# Mutating a minibinder against a Pseudidiomarina DUF3718 protein

The target was a DUF3718 domain-containing protein from Pseudidiomarina, and the starting design was an 88-residue minibinder.

Target sequence: MLRVVSYCLSAVLGATMLMSPTQTAHAQYRFETEEIALVFCAYARDNETQRLQYKLRELRIRMRDVYSSIRCNGASLIQFAMKSNSQDIGSFIARSVTLEGLRTMDDYRWARENGYLDTEIGETLKFRFENDLN

Starting design: QNEEFNLMYLEFFKLFGMEEKAEEIKELLKEYGFKTEEEANEVLRKAFRELLGNEVLDLSKEERKKALKEYFKKLKEFIKEEAKKRKQ

In silico complex, binder last:
Amino acid sequence: MLRVVSYCLSAVLGATMLMSPTQTAHAQYRFETEEIALVFCAYARDNETQRLQYKLRELRIRMRDVYSSIRCNGASLIQFAMKSNSQDIGSFIARSVTLEGLRTMDDYRWARENGYLDTEIGETLKFRFENDLN
Amino acid sequence: QNEEFNLMYLEFFKLFGMEEKAEEIKELLKEYGFKTEEEANEVLRKAFRELLGNEVLDLSKEERKKALKEYFKKLKEFIKEEAKKRKQ
Repeated sequence: MLRVVSYCLSAVLGATMLMSPTQTAHAQYRFETEEIALVFCAYARDNETQRLQYKLRELRIRMRDVYSSIRCNGASLIQFAMKSNSQDIGSFIARSVTLEGLRTMDDYRWARENGYLDTEIGETLKFRFENDLN
Repeated sequence: QNEEFNLMYLEFFKLFGMEEKAEEIKELLKEYGFKTEEEANEVLRKAFRELLGNEVLDLSKEERKKALKEYFKKLKEFIKEEAKKRKQ
């Protein structure tokens, strides 16, 4: 179903097409998601906000471009930052990604159910969703 | 000919102030004939999965540093072995 729509759009860009032999979006994601995820998860583990910011500039990508594709041993970057008490990097990420990314990863509900809403990251999440004007 | 490699798997070394080790691995990869960034990353990915693993992310910082020192030693041998397999 979604593949039919996707391959019409991706015939030129090609990241998810089974034959993606040609012009892909790999100029934006030259590295595999696994590689980016591993490094960004390490930064989140250690609250290395400036390293994350520098790496994003070096790779010429935005946090919002990759957020929904990254898992840190199953958790989102924000969830992993919360578990790691990495308040600075987690708050930066929560401000930097789209509301759709936060919804896709279910970060607000996860934070509430695991007791993280009363943290700096949790306050950032509350702000993002309380100011949603839809 | 050989461009500066951007090797994501070496960022772990940089987090613990082991930039010289990261550079040594980069030079070893070039020395043993891994000619492209893609080839080098493929070897490093395989090495990471076989010798270290994502579980390292859940360890304490001190335990990660210790694991990384041991990984560095094994990684050098791993690269040499992979190069031998490619030499026809």

All structures here were predicted, and every change in binding was computed from them rather than measured.

The binder's first helix lay along a helical face of the target. Binder M8 nestled among target F31, E35, V39, K55 and L59, while binder Y9, F12 and L15 covered a strip that included target L38, A42 and Y43. Binder E11 hydrogen-bonded to target Y43 and paired with target K55. From helices 3 and 4, binder F48 and L57 also met target L38. Further salt bridges joined binder E37, R45, R49 and R64 to target R30, E35, E34 and D46, respectively.

Each variant was made from and compared with the reference, the best design so far. Its mutations were kept only if it became the new reference.

## 1. L15Y, E37V, R45I

With L15Y, E37V and R45I, predicted binding was much weaker. The tyrosine hydrogen-bonded to target D46 but gave up leucine's packing against target A42 and Y43. On binder helix 3, the two nonpolar replacements removed salt bridges to target R30 and E35. The whole pose shifted, and no single mutation could be blamed.

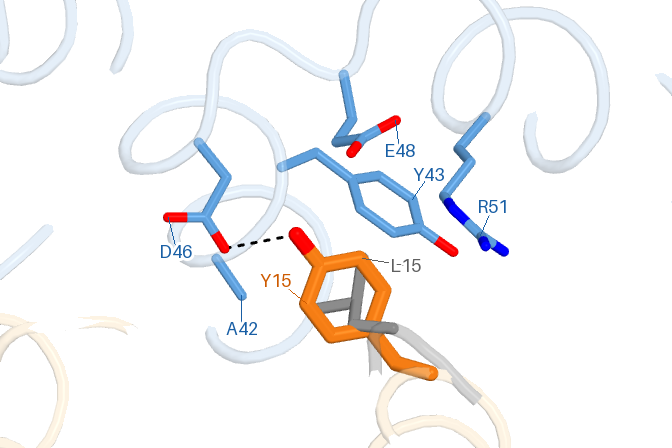
L15Y near target A42, Y43, D46, E48 and R51, with the old side chain gray, the new one orange and target residues blue. Dashes in these pictures mark polar contacts in a single prediction; some don't hold up in repeat predictions, and the text doesn't count them.

## 2. F5L, E37Q, N54F

Together, F5L, E37Q and N54F were predicted to be beneficial, and this variant became the reference. On binder helix 4, N54 had only grazed the target. Phenylalanine lay against target E34, A37 and L38, and its backbone hydrogen-bonded to target N73. Binder Q37 traded the salt bridge with target R30 for contact with target Y29, while position 5 still made no lasting contact. Binder Y9 and N41 also gained hydrogen bonds. Covering more nonpolar surface plausibly helped, though N54F was not tested alone.

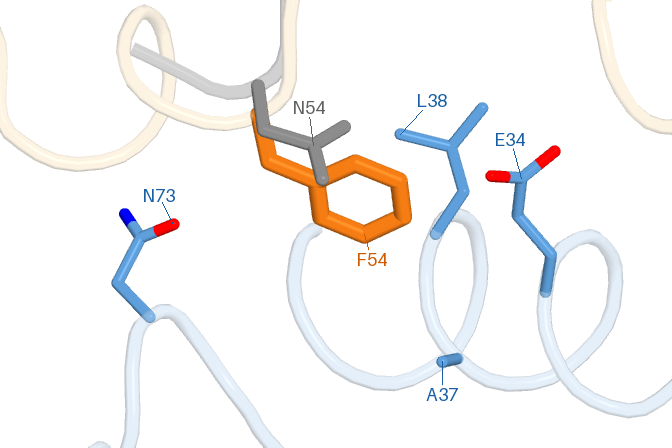
N54F beside target E34, A37, L38 and N73.

## 3. F16T, R45N

The F16T, R45N variant was far less likely to bind, by the model. Both original residues made only glancing contact in the reference. Binder T16 made no lasting contact, and N45 settled against target F31. Binder N6 and M8 lost that same ring, and Y9 lost its hydrogen bond to target E34, so the cost may have been indirect.

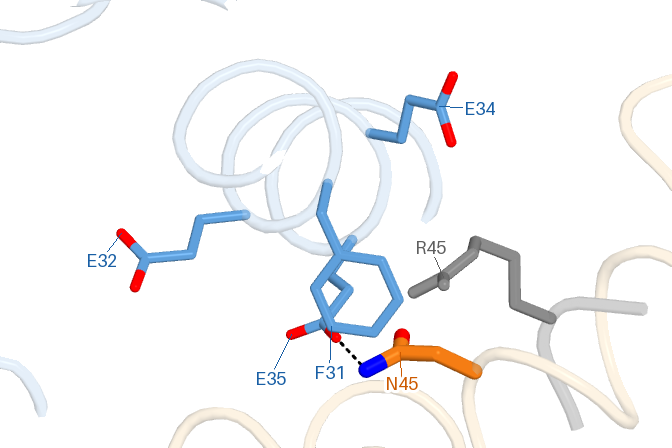
R45N with target F31, E32, E34 and E35.

## 4. N6I, L57T

Combining N6I with L57T made predicted binding much weaker. Binder L57 had rested on target C41 and A42, with a backbone hydrogen bond to target R45. Threonine only skimmed the surface, probably being too short and polar to fill that site. In the binder's opening loop, I6 lost the contact with target F31.

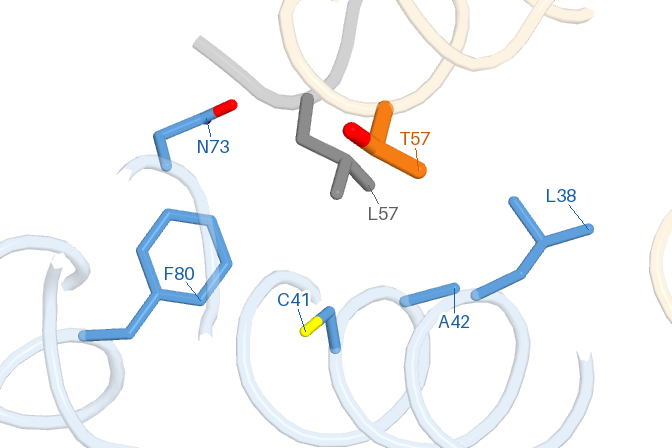
L57T among target L38, C41, A42, N73 and F80.

## 5. Y9N, E11D, D58T

The set Y9N, E11D and D58T was predicted to be strongly deleterious. The model could not place this binder reliably, so its new contacts were unknown. The original residues had hydrogen-bonded to target E34, Y43 and N73, respectively, and the shorter side chains at 9 and 11 may have been unable to reach their partners.

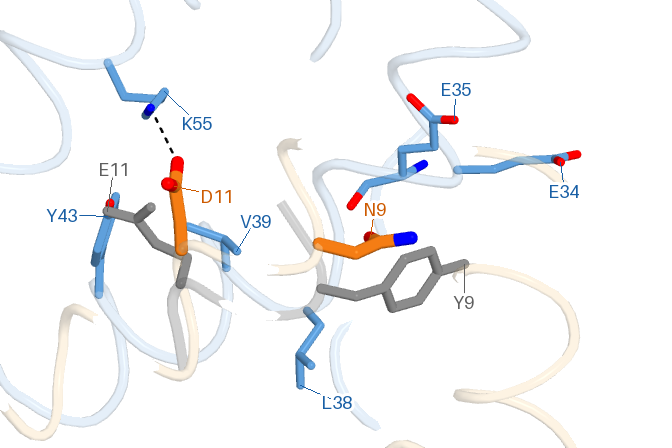
E11D and Y9N with target E34, E35, L38, V39, Y43 and K55.

## 6. E38R, R49I, R64P

Predicted binding fell sharply with E38R, R49I and R64P, and no dependable pose emerged. Binder E38 had been peripheral, but R49 and R64 had formed salt bridges with target E34 and D46. Neither replacement could supply that positive charge, and proline may also have disturbed binder helix 5.

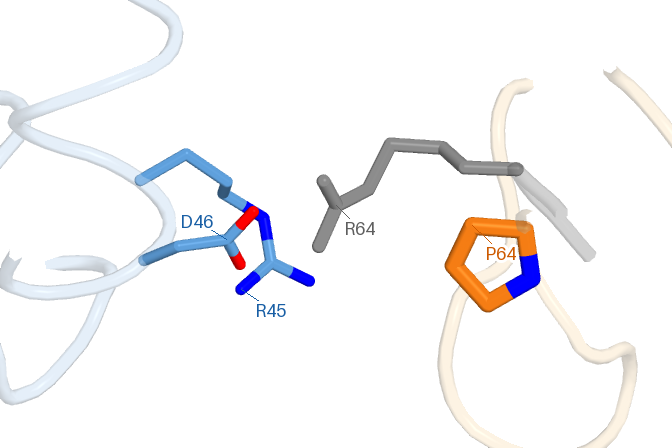
R64P near target R45 and D46, with the variant laid onto the reference pose.

## 7. M8K, F12W

M8K with F12W left the design much less likely to bind, by the model. Methionine had fitted a largely nonpolar pocket that included target F31, I36, V39 and L59, whereas lysine touched only target E35. Tryptophan kept target L38 but exchanged A42 for V39, and the binder moved. A charge probably suited the pocket poorly, although the added bulk at 12 could also have contributed.

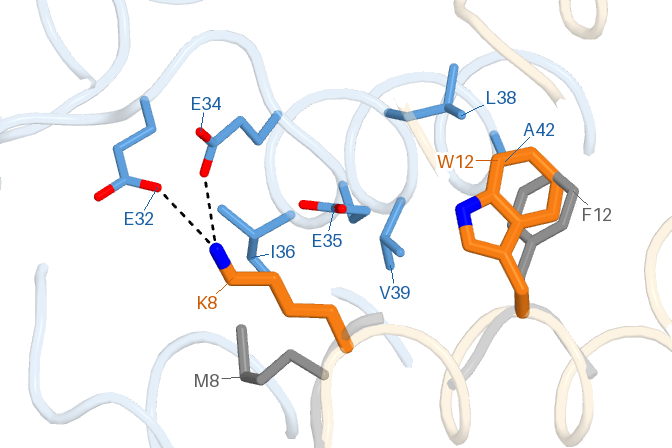
M8K and F12W near target E35, I36, L38, V39 and A42, with the old binder laid onto the new pose.

## 8. L15D, Q37L

For L15D and Q37L, predicted binding was weaker. Aspartate formed a salt bridge with target R51 but surrendered leucine's contacts with target A42, Y43 and E48. Binder position 37 moved from target Y29 to F31, and hydrogen bonds from binder N41 and L59 disappeared. The new charge pair apparently did not repay these losses.

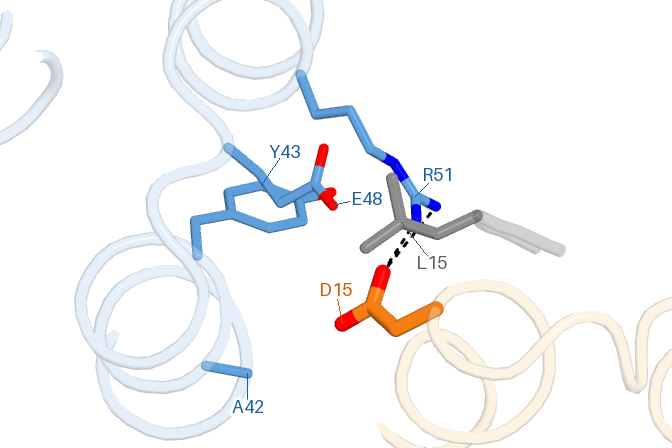
L15D beside target A42, Y43, E48 and R51.

## 9. R49Q, F54M, L57E

The model rated R49Q, F54M and L57E as strongly deleterious and found no convincing placement. Glutamine removed the charge that had paired with target E34, and methionine replaced the ring lying on target A37 and L38. In the old pose, binder E57 would have brought a charge against target C41 and A42, a likely penalty.

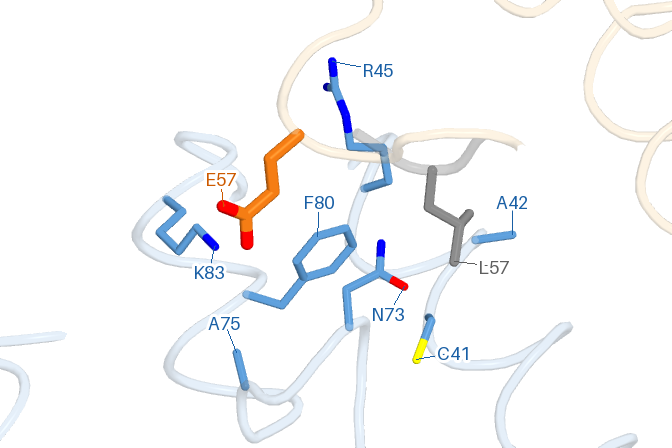
L57E near target C41, A42, R45, N73 and F80, with the variant laid onto the reference pose.

## 10. M8E, F54I, R64N

Much weaker binding was predicted for M8E, F54I and R64N. The pose was too uncertain to read. Three sites had changed at once: the pocket around binder M8, the patch under binder F54 and the salt bridge to target D46. Any of them could have mattered.

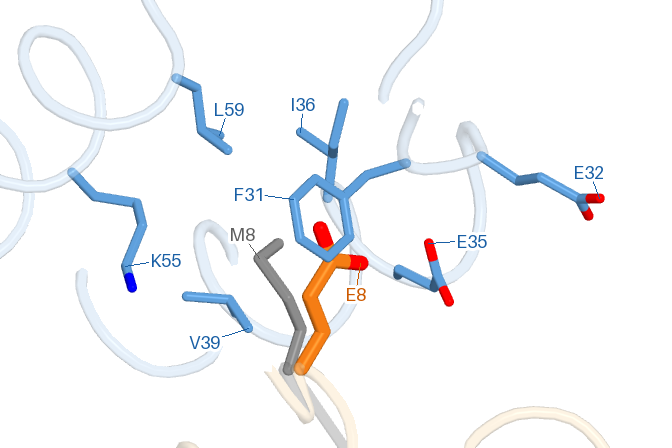
M8E among target F31, E35, I36, V39, K55 and L59, with the variant laid onto the reference pose.

## 11. L15W, F16R

The pair L15W and F16R was predicted to be deleterious. Tryptophan retained target A42 and R51 and reached D46, but lost Y43 and E48. Binder R16 turned a marginal contact with target D46 into a salt bridge. Leucine's fit may have been worth more than the extra bulk and charge pair.

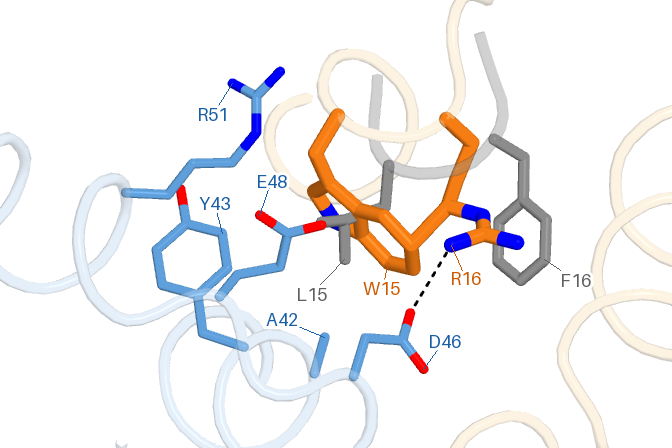
L15W and F16R with target A42, Y43, D46, E48 and R51.

## 12. L15D, F54E

With L15D and F54E, the model found binding far less likely. Binder D15 again paired with target R51. Binder E54 hydrogen-bonded to target N73 but no longer covered target E34, A37 and L38. The drop exceeded that of variant 8, which shared L15D, suggesting that the ring's packing mattered, although that variant also carried Q37L.

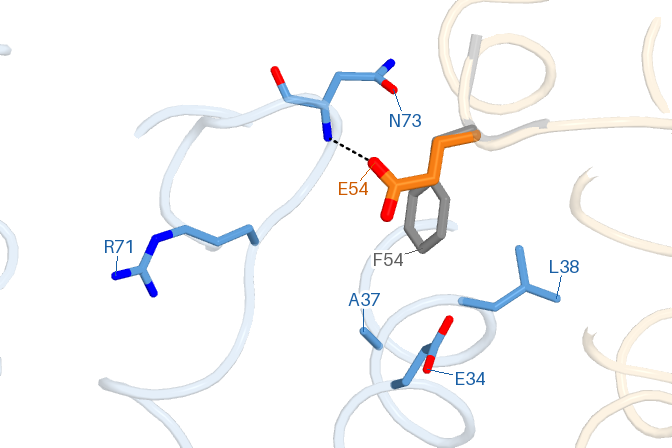
F54E beside target E34, A37, L38, R71 and N73.

## 13. M8E, F12Q

M8E and F12Q gave much weaker predicted binding. Binder E8 kept target F31 and paired with K55, but lost the rest of the pocket and sat near the like charge of target E58. Binder Q12 stayed on target L38 and hydrogen-bonded to its backbone, while L15 lost target A42 and E48. A charge at 8 again seemed a poor substitute for nonpolar packing.

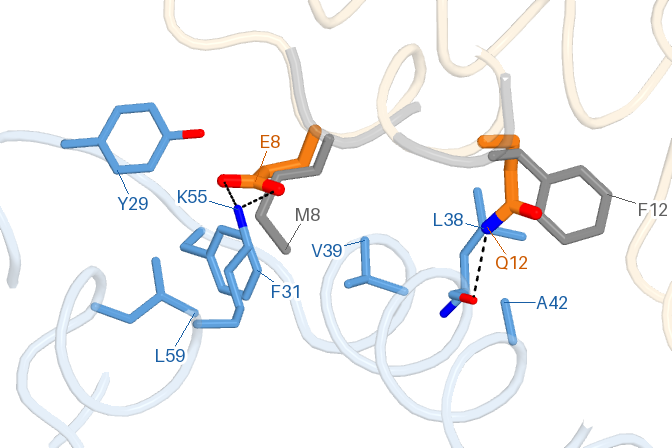
M8E and F12Q with target F31, L38, V39, A42, K55 and L59.

## 14. M8F, R45N

Introducing M8F and R45N was predicted to be strongly deleterious. Phenylalanine preserved methionine's contacts except target F31, and binder N45 merely brushed target E34. As in variant 3, which shared R45N, binder N6 lost target F31 and binder Y9 lost its hydrogen bond. The shared mutation could have been responsible, leaving the effect of an aromatic residue at 8 unresolved.

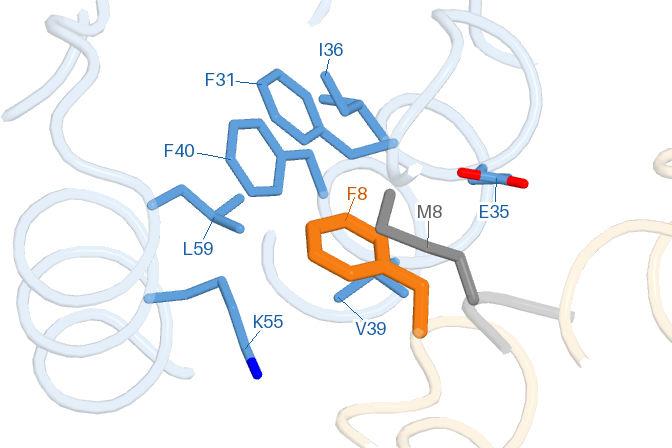
M8F among target F31, E35, I36, V39, K55 and L59.

## 15. E11K, N41H, L57Q

The variant carrying E11K, N41H and L57Q was much less likely to bind, by the model, and had no reliable pose. Lysine reversed a charge that had complemented target K55. Histidine replaced a hydrogen-bonding partner of target Y29 and E35, and glutamine offered a polar group where leucine had covered target C41 and A42. Each was a plausible cost.

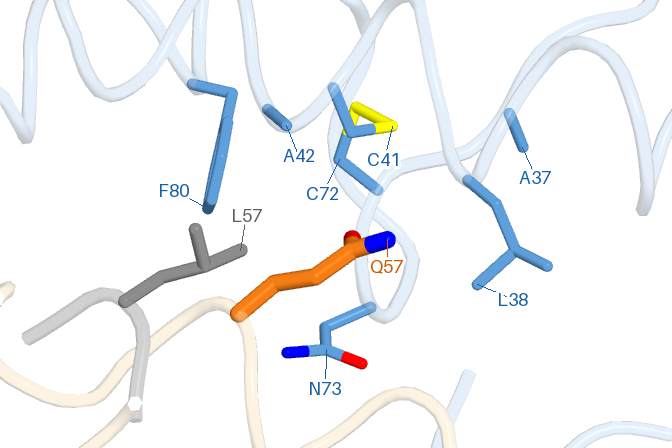
L57Q near target L38, C41, A42, N73 and F80.

## 16. R45L, F54L, E55R

Predicted binding was far weaker after R45L, F54L and E55R, and the binder's position could not be established. Binder R45 and E55 had hardly engaged the target in the reference, while leucine kept position 54 nonpolar. Losing the ring may have hurt, but the old contacts did not explain so large a drop.

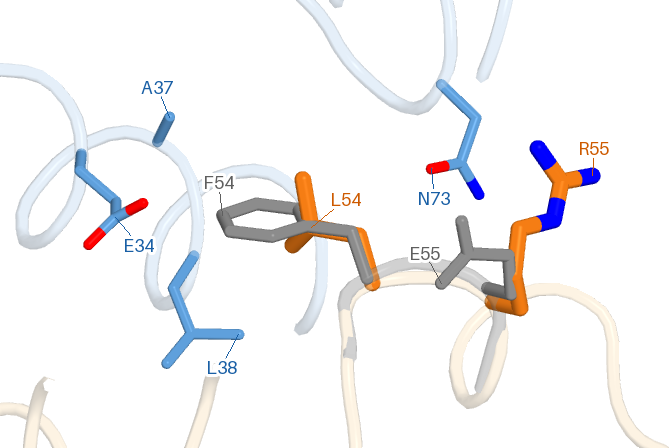
F54L and E55R near target E34, A37, L38 and N73, with the variant laid onto the reference pose.

## 17. F12E, S60P

With F12E and S60P, predicted binding was stronger, and this variant became the reference. Binder position 12 gave up packing against target L38 and A42 for a salt bridge with target R45, despite the nearby negative charge of target D46. Binder P60 had no lasting target contact but may have stiffened its loop.

Elsewhere, binder E11 lost its salt bridge to target K55, F54 lost target A37, and L57 lost its backbone hydrogen bond. The new charge pair, the proline or both apparently outweighed these losses.

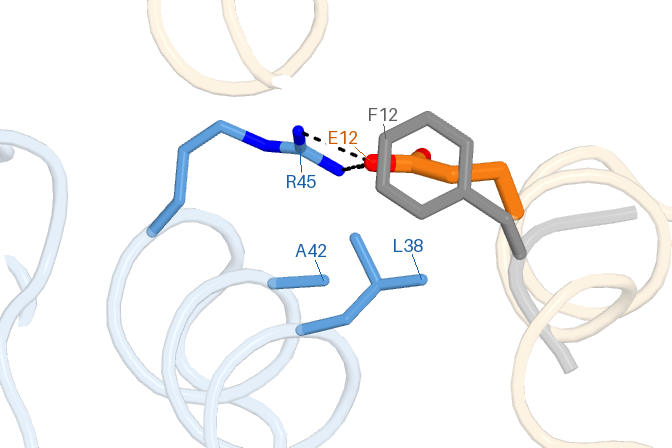
F12E beside target L38, A42 and R45.

## 18. Y9Q, E11F, D58I

The combination of Y9Q, E11F and D58I was predicted to be strongly deleterious, and it yielded no trustworthy pose. Phenylalanine and isoleucine could not reproduce the side-chain hydrogen bonds to target Y43 and N73, and glutamine lacked the ring that had lain on target E35 and L38. Variant 5 had changed the same positions with a similar outcome, suggesting that at least one was important.

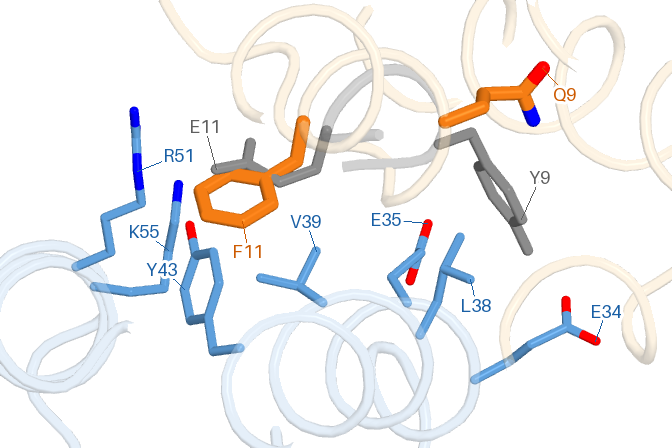
E11F and Y9Q near target E34, E35, L38, V39, Y43 and K55, with the variant laid onto the reference pose.

## The final design and what the target favors

The best design was variant 17, carrying F5L, F12E, E37Q, N54F and S60P. Its predicted binding was much stronger than the starting design's, and its interface was modelled with confidence.

Final sequence: QNEELNLMYLEEFKLFGMEEKAEEIKELLKEYGFKTQEEANEVLRKAFRELLGFEVLDLPKEERKKALKEYFKKLKEFIKEEAKKRKQ

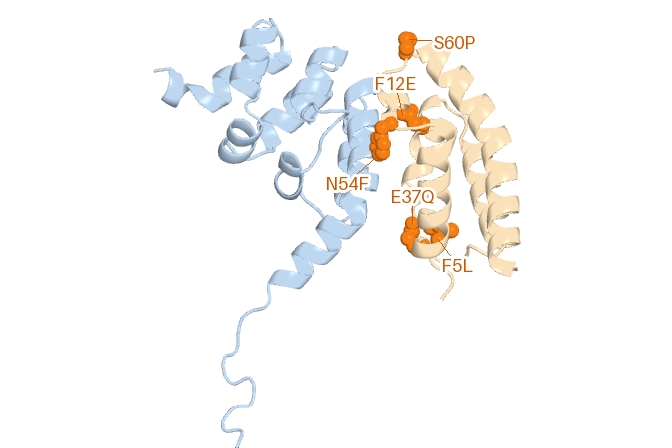
The whole final complex, with the target pale blue, the binder pale orange and side chains that differ from the start as orange spheres.

The predictions favored nonpolar side chains along the target's helical face. In the final design, binder M8 met target V39 and L59, L15 covered target A42 and Y43, F48 and F54 lay on target L38, and L57 sat against target C41 and A42. Methionine at 8, leucines at 15 and 57, and an aromatic ring at 54 were the preferred choices among those tried.

Around that core, the model favored well-placed polar partners. Binder Y9, E11, N41 and D58 hydrogen-bonded to target E34, Y43, E35 and N73, respectively. Binder R45 and R49 complemented the acidic patch at target E34 and E35, and binder R64 paired with target D46. Binder position 12 did not need to be aromatic: glutamate facing target R45 was favored in combination with P60.

The predictions argued against charges at binder positions 8, 15 and 54, polar residues at 57, larger rings at 15, and removal of the interface arginines or hydrogen-bonding residues. A new salt bridge usually failed to compensate for lost packing, with the variant carrying F12E the exception. Because every variant combined mutations, these preferences for individual positions remained inferences.